The target is an O-methyltransferase from Leptospira.

Target sequence: MSKGSPPGKYGTSIFLNGLEEKIDSDLIPRPIEILFQMEKEAAELGVPVLTPASGAVLRFFVENEQPKEILELGTGYGVSLFWMASGLKVSSKIVSLEREINYITKVRSYLEKHPFENLDIHLLKVHCLHYLKEICGNPNVSWTAKFVFVDCDKVLYPEIFRILKRLQPDTAVFDNVLWHGRIFDPSRQAPSDKAVREFWNEVQNSNLAYTLFPVGDGLLKIRFK

Starting minibinder sequence: MKLKLKKDEYEIDVESIKGLSIILDEEGLIIFDPNGKELIKLSVTEEERAKYYREIIEYVTSN

A model of the two together, with the target as the first chain:
Amino acid sequence: MSKGSPPGKYGTSIFLNGLEEKIDSDLIPRPIEILFQMEKEAAELGVPVLTPASGAVLRFFVENEQPKEILELGTGYGVSLFWMASGLKVSSKIVSLEREINYITKVRSYLEKHPFENLDIHLLKVHCLHYLKEICGNPNVSWTAKFVFVDCDKVLYPEIFRILKRLQPDTAVFDNVLWHGRIFDPSRQAPSDKAVREFWNEVQNSNLAYTLFPVGDGLLKIRFK
Amino acid sequence: MKLKLKKDEYEIDVESIKGLSIILDEEGLIIFDPNGKELIKLSVTEEERAKYYREIIEYVTSN
Repeated sequence: MSKGSPPGKYGTSIFLNGLEEKIDSDLIPRPIEILFQMEKEAAELGVPVLTPASGAVLRFFVENEQPKEILELGTGYGVSLFWMASGLKVSSKIVSLEREINYITKVRSYLEKHPFENLDIHLLKVHCLHYLKEICGNPNVSWTAKFVFVDCDKVLYPEIFRILKRLQPDTAVFDNVLWHGRIFDPSRQAPSDKAVREFWNEVQNSNLAYTLFPVGDGLLKIRFK
Repeated sequence: MKLKLKKDEYEIDVESIKGLSIILDEEGLIIFDPNGKELIKLSVTEEERAKYYREIIEYVTSN
């Protein structure tokens, strides 16, 4: 909190120590009970997952847009998948891509416990860029996803953004765009740090409408249409 | 739509089954229905893996 800031401009901060955890535990309802089990098991394994506040925001986007098809780049432990799925009210398709078999196996077990009967959910063991490049390079494939959620390897973000500018979904949402604050730390120069900064530079110069939601590690919503 | 494999030796009618989990890697191809039932499990060559990768993407984007 900045010393000397007037109240109501910089005097209210949601980044107070411990506040995000209290918000997630006390103020963010889970739309389906299995999310509590998934969060608990991820914490026990040390697997980072979308925070409940970020999940609720992502679900809100999906509820508001009701896309007929969602593409998720990076299934992970399935938390974001379940938040998005819980927001869909009509028959819709979700294609969720993951490289790691252990994640796919675990997500499949959760889907067996909590099927989404109105949804057609495909889990594919594939590399996100290989999937997108096949769509771009294959005349027998048409692009159909209207909503894209991106939560894969951060080094891929600039190239994914360039491909999405060609493919023209309605909306894309990128997770981790603050990269734990590393985007503002000049001492952090790993390939992922450079890639997220390059991604931001390209988004800011793109003339596309976008909004940063400062929940979790930052959700960036980009409109292409 | 029917997903045909191994020169049509194996066939899966995917239009009657919503949501497939598809694993394709160096160890082979495994397809599960939404209830966890293993529909197919095949070993694949590198050439078959590339072909099925393309066919799977065509399937999931067409439906």

All structures and binding effects here are computed rather than measured, and may be mistaken.

Round 1 makes L20S and T61Y in the starting binder, and predicted affinity decreases sharply. Loop residue L20 originally rests on target H122 and forms backbone hydrogen bonds to target H122 and L123, while helix residue T61 sits against target I135 and V141. The variant has no reliable bound structure, so its contacts cannot explain the loss. The starting binder remains the parent sequence, the best design so far.

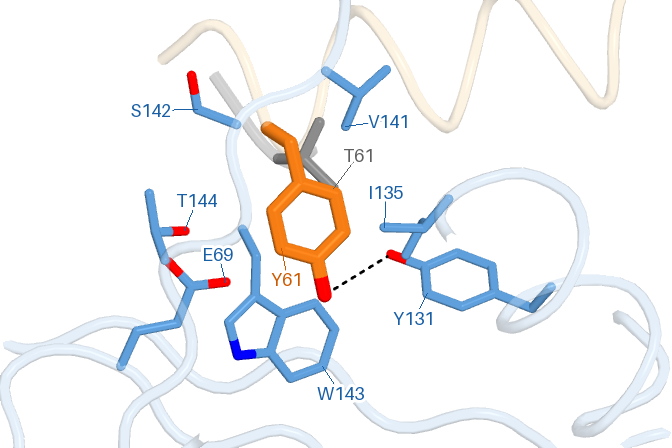
T61Y near target Y131, I135 and V141, with the old side chain gray, the new one orange and target residues blue. Here and below, any dashes link polar atoms that lie close in one sampled model; a bond that most other predictions lack is treated as absent in the text.

Round 2 combines K18E, I56V and I57V, which together are predicted to be deleterious. Loop residue E18 makes fuller contact with target D120, and the shortened helix residues keep their partners: target L124 for V56, target Y131 and E134 for V57. Elsewhere some contacts form, but binder S21 leaves target R108 and binder Y59 leaves target H122. No single cause stands out, and the swaps are dropped.

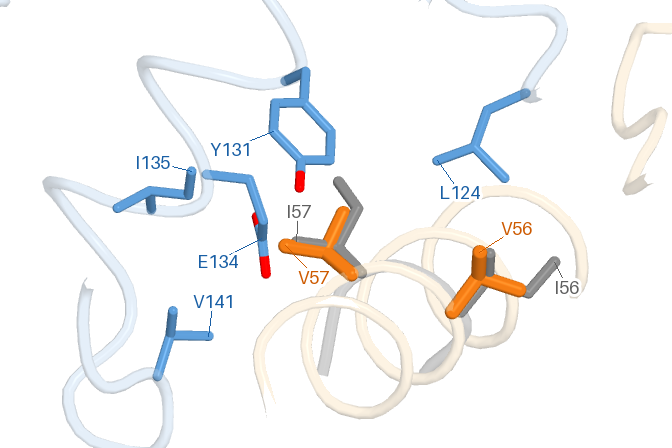
I56V and I57V beside target L124, Y131 and E134.

Round 3 tries L24W, E58V and N63Q, a set expected to hurt badly. In the parent sequence, strand residue L24 only grazes target K125, helix residue E58 hydrogen-bonds to target N138, and the backbone of N63 bonds to target K93. Valine cannot reproduce the glutamate's hydrogen bond, which may contribute, but the variant cannot be placed on the target with confidence.

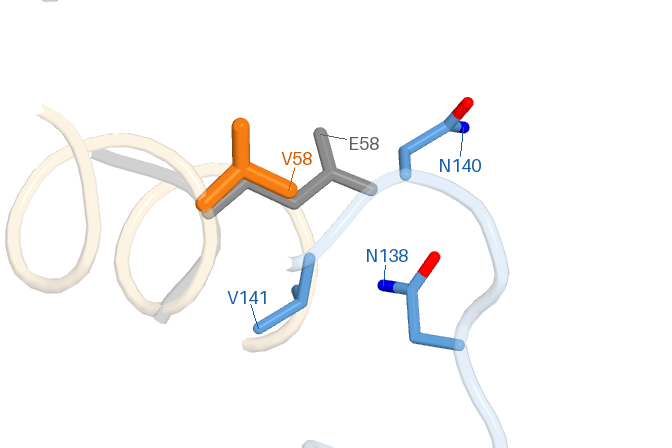
E58V beside target N138, N140 and V141.

In round 4, L20I, I22D and T61M greatly decrease predicted affinity. Binder L20 and I22 normally pair, backbone to backbone, with target strand residues L123 and K125. Aspartate is charged and poorly suited to strands, so it could disturb this pairing. With three swaps and no dependable pose, that remains a guess.

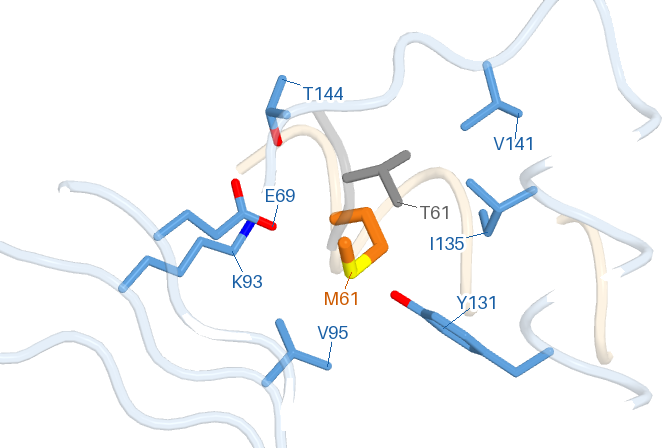
T61M among target K93, Y131, I135 and V141.

Round 5 introduces A50E and Y53F in the binder helix, and predicted affinity increases. Position 50 has no consistent target contact before or after. Without the hydroxyl, F53 gives up a hydrogen bond to the backbone of target Y131, but it stays on target V126 and H130 and adds target E134. Binder I22 gains target L124, while binder T61 loses target I135. Ring packing may matter more here than the hydrogen bond, although neither swap is tested alone. Both enter the parent sequence.

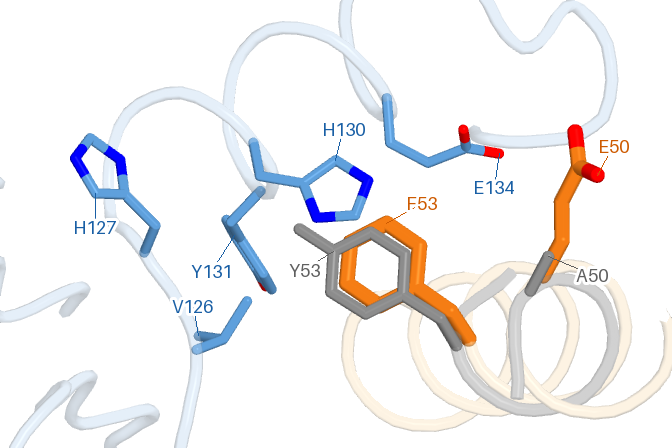
A50E and Y53F with target V126, H130, Y131 and E134.

Round 6 pairs L20Q with I56Y and is predicted to be strongly deleterious. A polar amide replaces the leucine lying on target H122, and a large ring replaces a helix residue that now only brushes target L124. Either could upset the fit, but no trustworthy complex emerges to distinguish them.

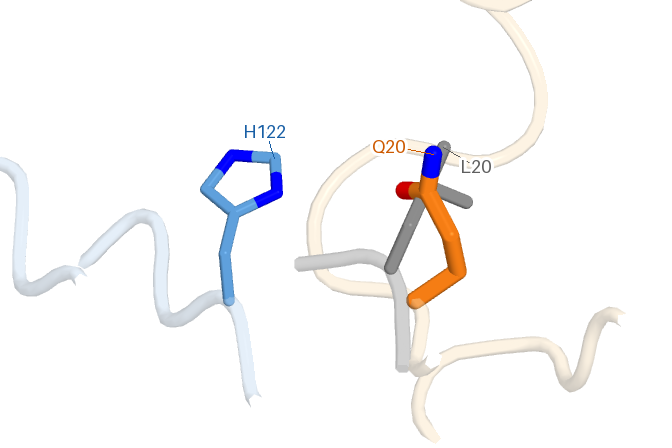
L20Q next to target H122.

Round 7 makes I57V and T61V, which are expected to help. V57 keeps the isoleucine's contacts with target Y131 and E134. V61 holds target V141, regains target I135 and makes backbone hydrogen bonds to target K93 and T144, as binder S62 loses its bond to that lysine. Exchanging threonine's hydroxyl for a methyl plausibly suits this nonpolar patch without adding bulk. I57V also appeared in the unfavorable round 2, so its own effect is unclear. Both swaps are carried forward.

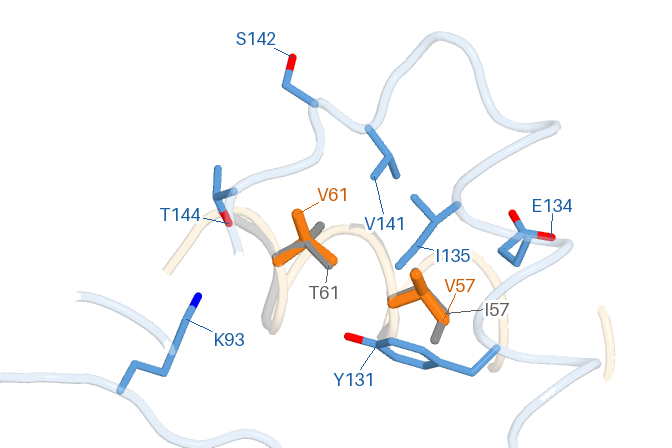
I57V and T61V against target Y131, E134, I135 and V141.

With E50N and V60F in round 8, predicted affinity decreases steeply. N50 loses a faint contact with target H130. Helix residue V60 nestles among target V95, H122, L124 and Y131, whereas F60 no longer reaches the last of these, and binder V61 loses its hydrogen bond to target K93. The ring may be too large for this site, shifting the end of the helix.

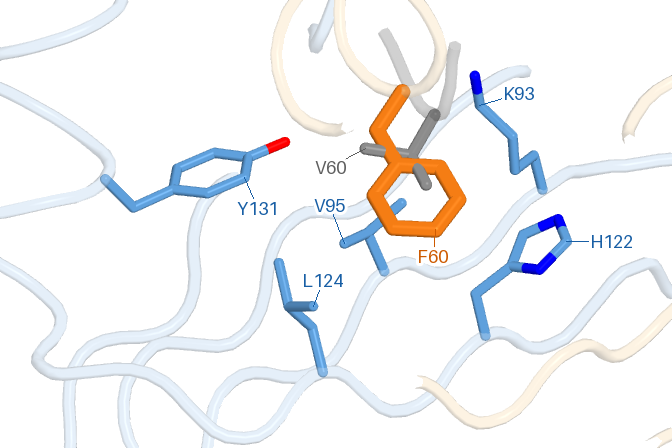
V60F among target V95, H122, L124 and Y131.

Round 9 tests L20S and F53I, and the pair is expected to hurt considerably. S20 keeps the backbone pairing with target L123 but loses both packing and hydrogen bonding with target H122. I53 retains target H130 while letting go of target V126 and E134. Packing thins in both the loop and the helix, which apparently outweighs a new salt bridge from binder R54 to target E134.

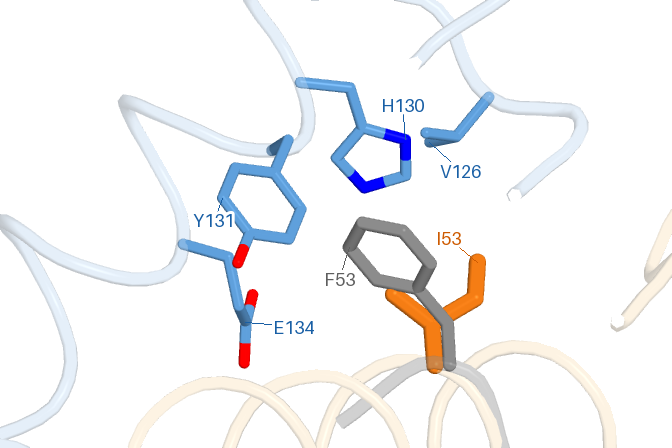
F53I near target V126, H130 and E134.

Round 10 brings L20N and I23E, with a large decrease in predicted affinity. Strand residue I23 ordinarily lies against target I101, I104 and K125. Glutamate might pair with the lysine, but it would put a charge beside two isoleucines, while asparagine removes the leucine that covers target H122. The modelled pose is too uncertain to confirm either explanation.

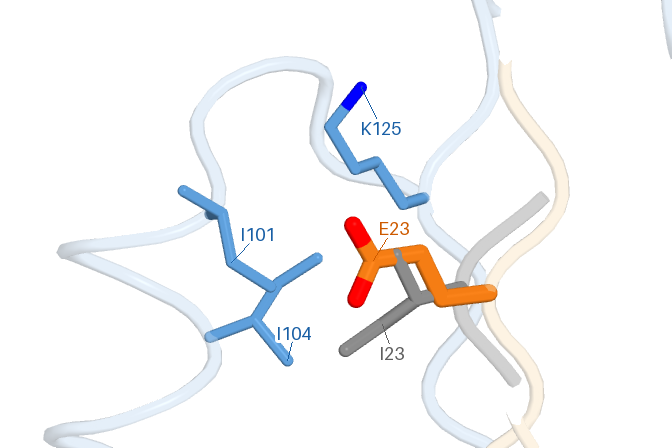
I23E beside target I101, I104 and K125.

The round 11 swaps, E50Q and V61Y, are predicted to be highly deleterious. Q50 makes no lasting target contact. Y61 keeps target I135 and V141 and reaches target Y131 and W143, yet the backbone bonds to target K93 and T144 disappear. Binder E58 also loses target V141, and binder V60 loses target L124. The larger side chain seems to gain contacts at its neighbors' expense.

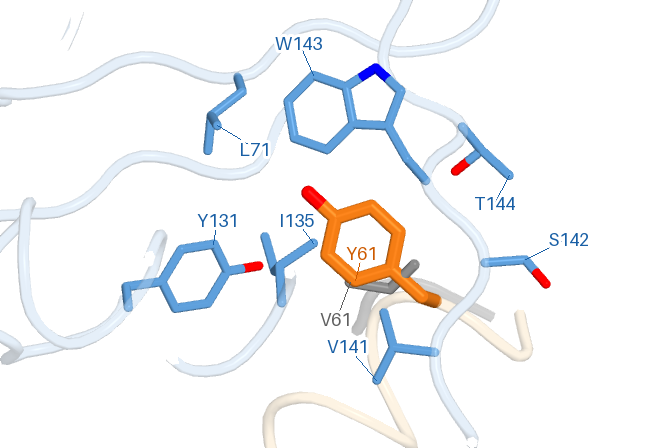
V61Y among target Y131, I135, V141 and W143.

Round 12 places S21M and F32Q on the binder's strands, and predicted affinity decreases. Both original residues lean on target R108. M21 keeps that contact and adds target I104, whereas Q32 replaces ring packing with a hydrogen bond to the arginine. An exposed hydrogen bond competes with water and may be worth less than the aromatic contact, though the methionine could also be responsible.

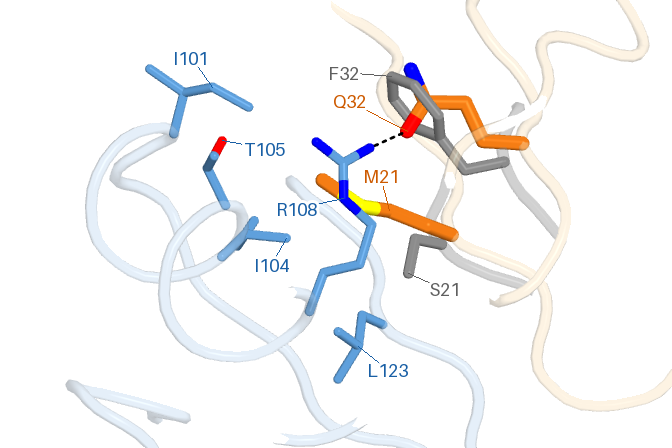
S21M and F32Q near target I104 and R108.

Round 13 makes I17T and S62N, a combination predicted to be beneficial. Loop residue T17 comes just within reach of target D120. At the helix end, S62 only skims target K93, but N62 hydrogen-bonds to the backbone of target loop residues N140 and S142. The longer amide side chain plausibly secures this end, even though binder V61 loses its bond to target T144. The parent sequence takes both swaps.

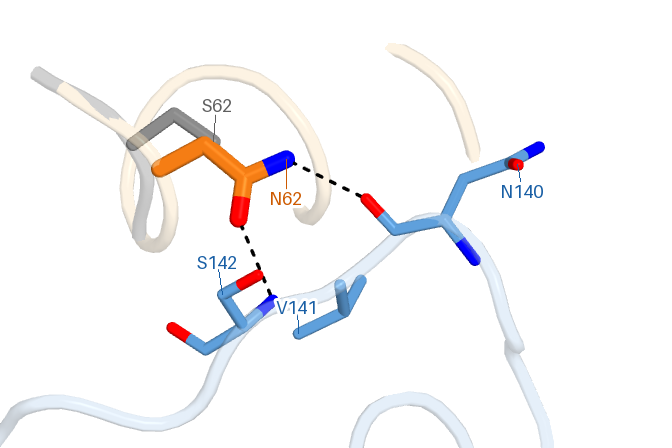
S62N alongside target N140, V141 and S142.

In round 14, F53W, R54D and V57M are expected to hurt. W53 gains a hydrogen bond to target H130 but loses target E134, and M57 keeps the valine's partners. Where R54 lay against target E134, D54 sets one negative charge near another. Repulsion is a reasonable suspect, as is the loss of binder E58's hydrogen bond to target N138.

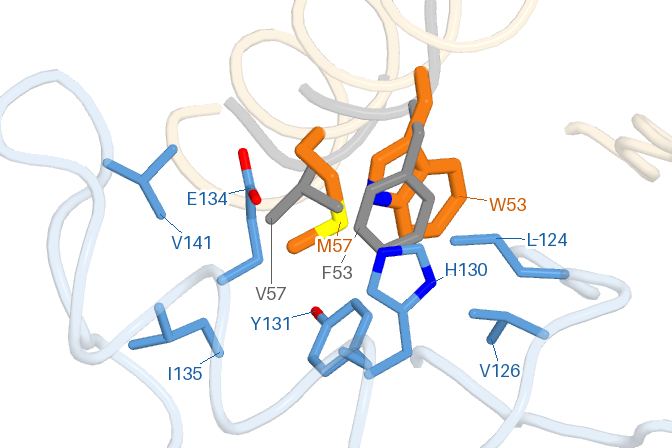
F53W and V57M with target V126, H130, Y131 and E134.

Round 15 tries S21T and F32Y, which are predicted to be neutral. Both positions stay against target R108, and T21 also meets target L123. These conservative swaps preserve a small hydroxyl-bearing residue and an aromatic ring, which may be why little changes. The parent sequence stays as it is.

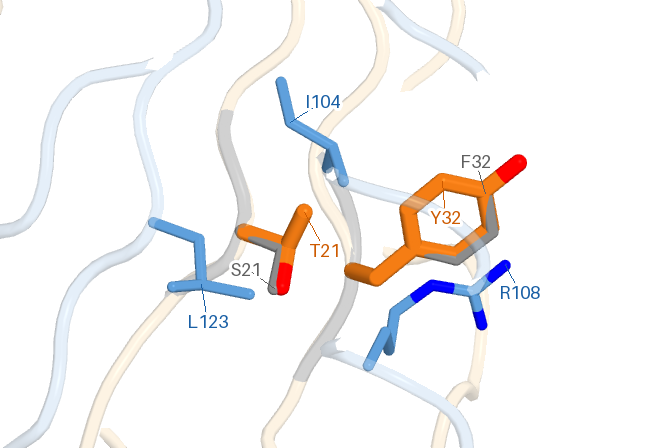
S21T and F32Y near target R108 and L123.

Round 16 combines L20P with F32Y, and predicted affinity decreases markedly. Y32 still rests on target R108, but P20 loses the hydrogen bonds to target H122 and L123 and hardly meets that strand. Proline restricts the backbone and lacks an amide hydrogen for strand pairing. Since F32Y was part of a neutral pair in round 15, proline is the likelier cause.

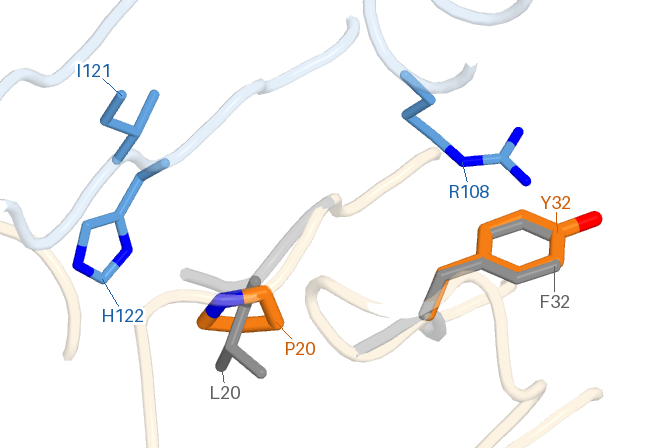
L20P and F32Y with target R108, I121 and H122.

Round 17 puts V57E, Y59T and V61Y into the helix, and they are expected to hurt severely. In the parent sequence, V57 contacts target Y131 and E134, Y59 grazes target H122, and V61 fits against target I135 and V141. Like charges at position 57 and crowding at 61 are possible explanations, but the variant yields no credible pose in which to check them.

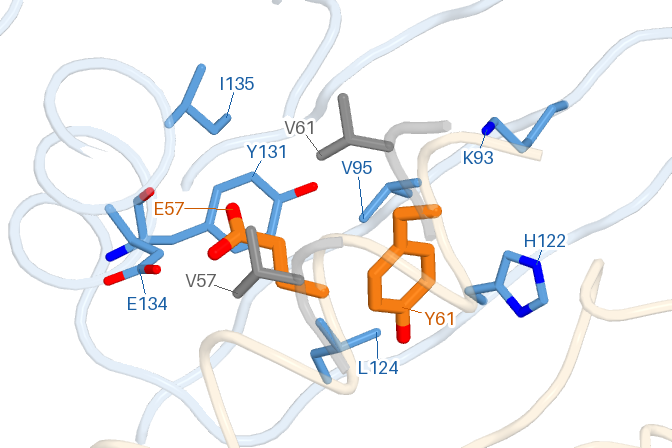
V57E and V61Y, laid onto the parent sequence's pose, near target K93, Y131, E134 and I135.

Round 18 makes S21T, P34A and Y59W, and predicted affinity increases. Position 21 trades target R108 for target L123, while loop position 34 stays at the fringe of target E112. W59 settles against target H122, which the tyrosine only brushed. Binder E50 gains a hydrogen bond to target H130 and binder F53 reaches target Y131, although binder V60 and V61 shed some contacts. The broader ring may cover the histidine better, but its effect is not isolated. All three swaps are kept.

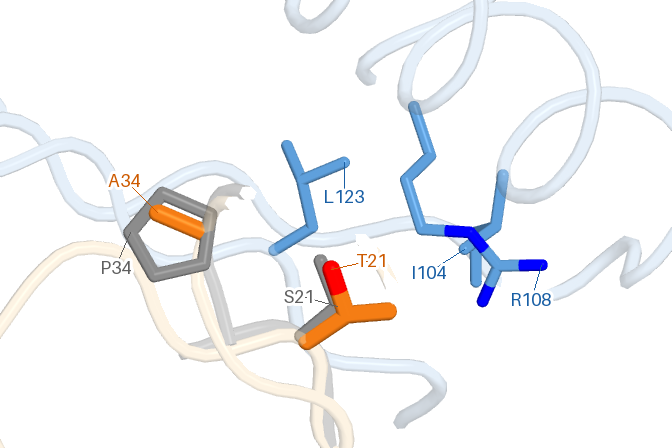
S21T and P34A with target I104, R108 and L123.

The best design overall comes from round 18 and carries I17T, S21T, P34A, A50E, Y53F, I57V, Y59W, T61V and S62N. Its predicted affinity is far higher than the starting binder's, and its interface is modelled with confidence.

Final sequence: MKLKLKKDEYEIDVESTKGLTIILDEEGLIIFDANGKELIKLSVTEEEREKYFREIVEWVVNN

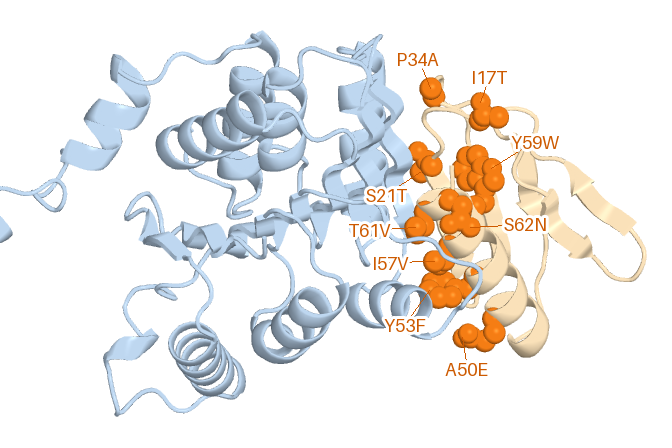
The whole final complex, with the target pale blue, the binder pale orange and side chains that differ from the start as orange spheres.

The predictions favor a binder that pairs its backbone with the target's strand from D120 to K125 and lays a helix over the adjoining surface. Because swaps always came in groups, preferences at individual positions are inferences. Binder G19, L20 and I22 supply the backbone bonds, and every variant that replaces L20 fares far worse. The favored designs also keep nonpolar I23 against target I101, acidic D25 paired with target K125, and an aromatic residue at binder position 32.

Along the binder helix, the predictions favor phenylalanine at 53 over target V126 and H130, and tryptophan at 59 on target H122. Compact nonpolar valines suit position 57 against target Y131, position 60 against target V95 and L124, and position 61 against target I135 and V141. Polar side chains serve at the edges, where binder E50 bonds to target H130, binder E58 to target N138, and binder N62 to the backbone of target N140 and S142. The changes to avoid, as modelled, are proline or polar residues at binder position 20, acids at 22 and 23 or facing target E134, and bulky side chains at binder positions 60 and 61.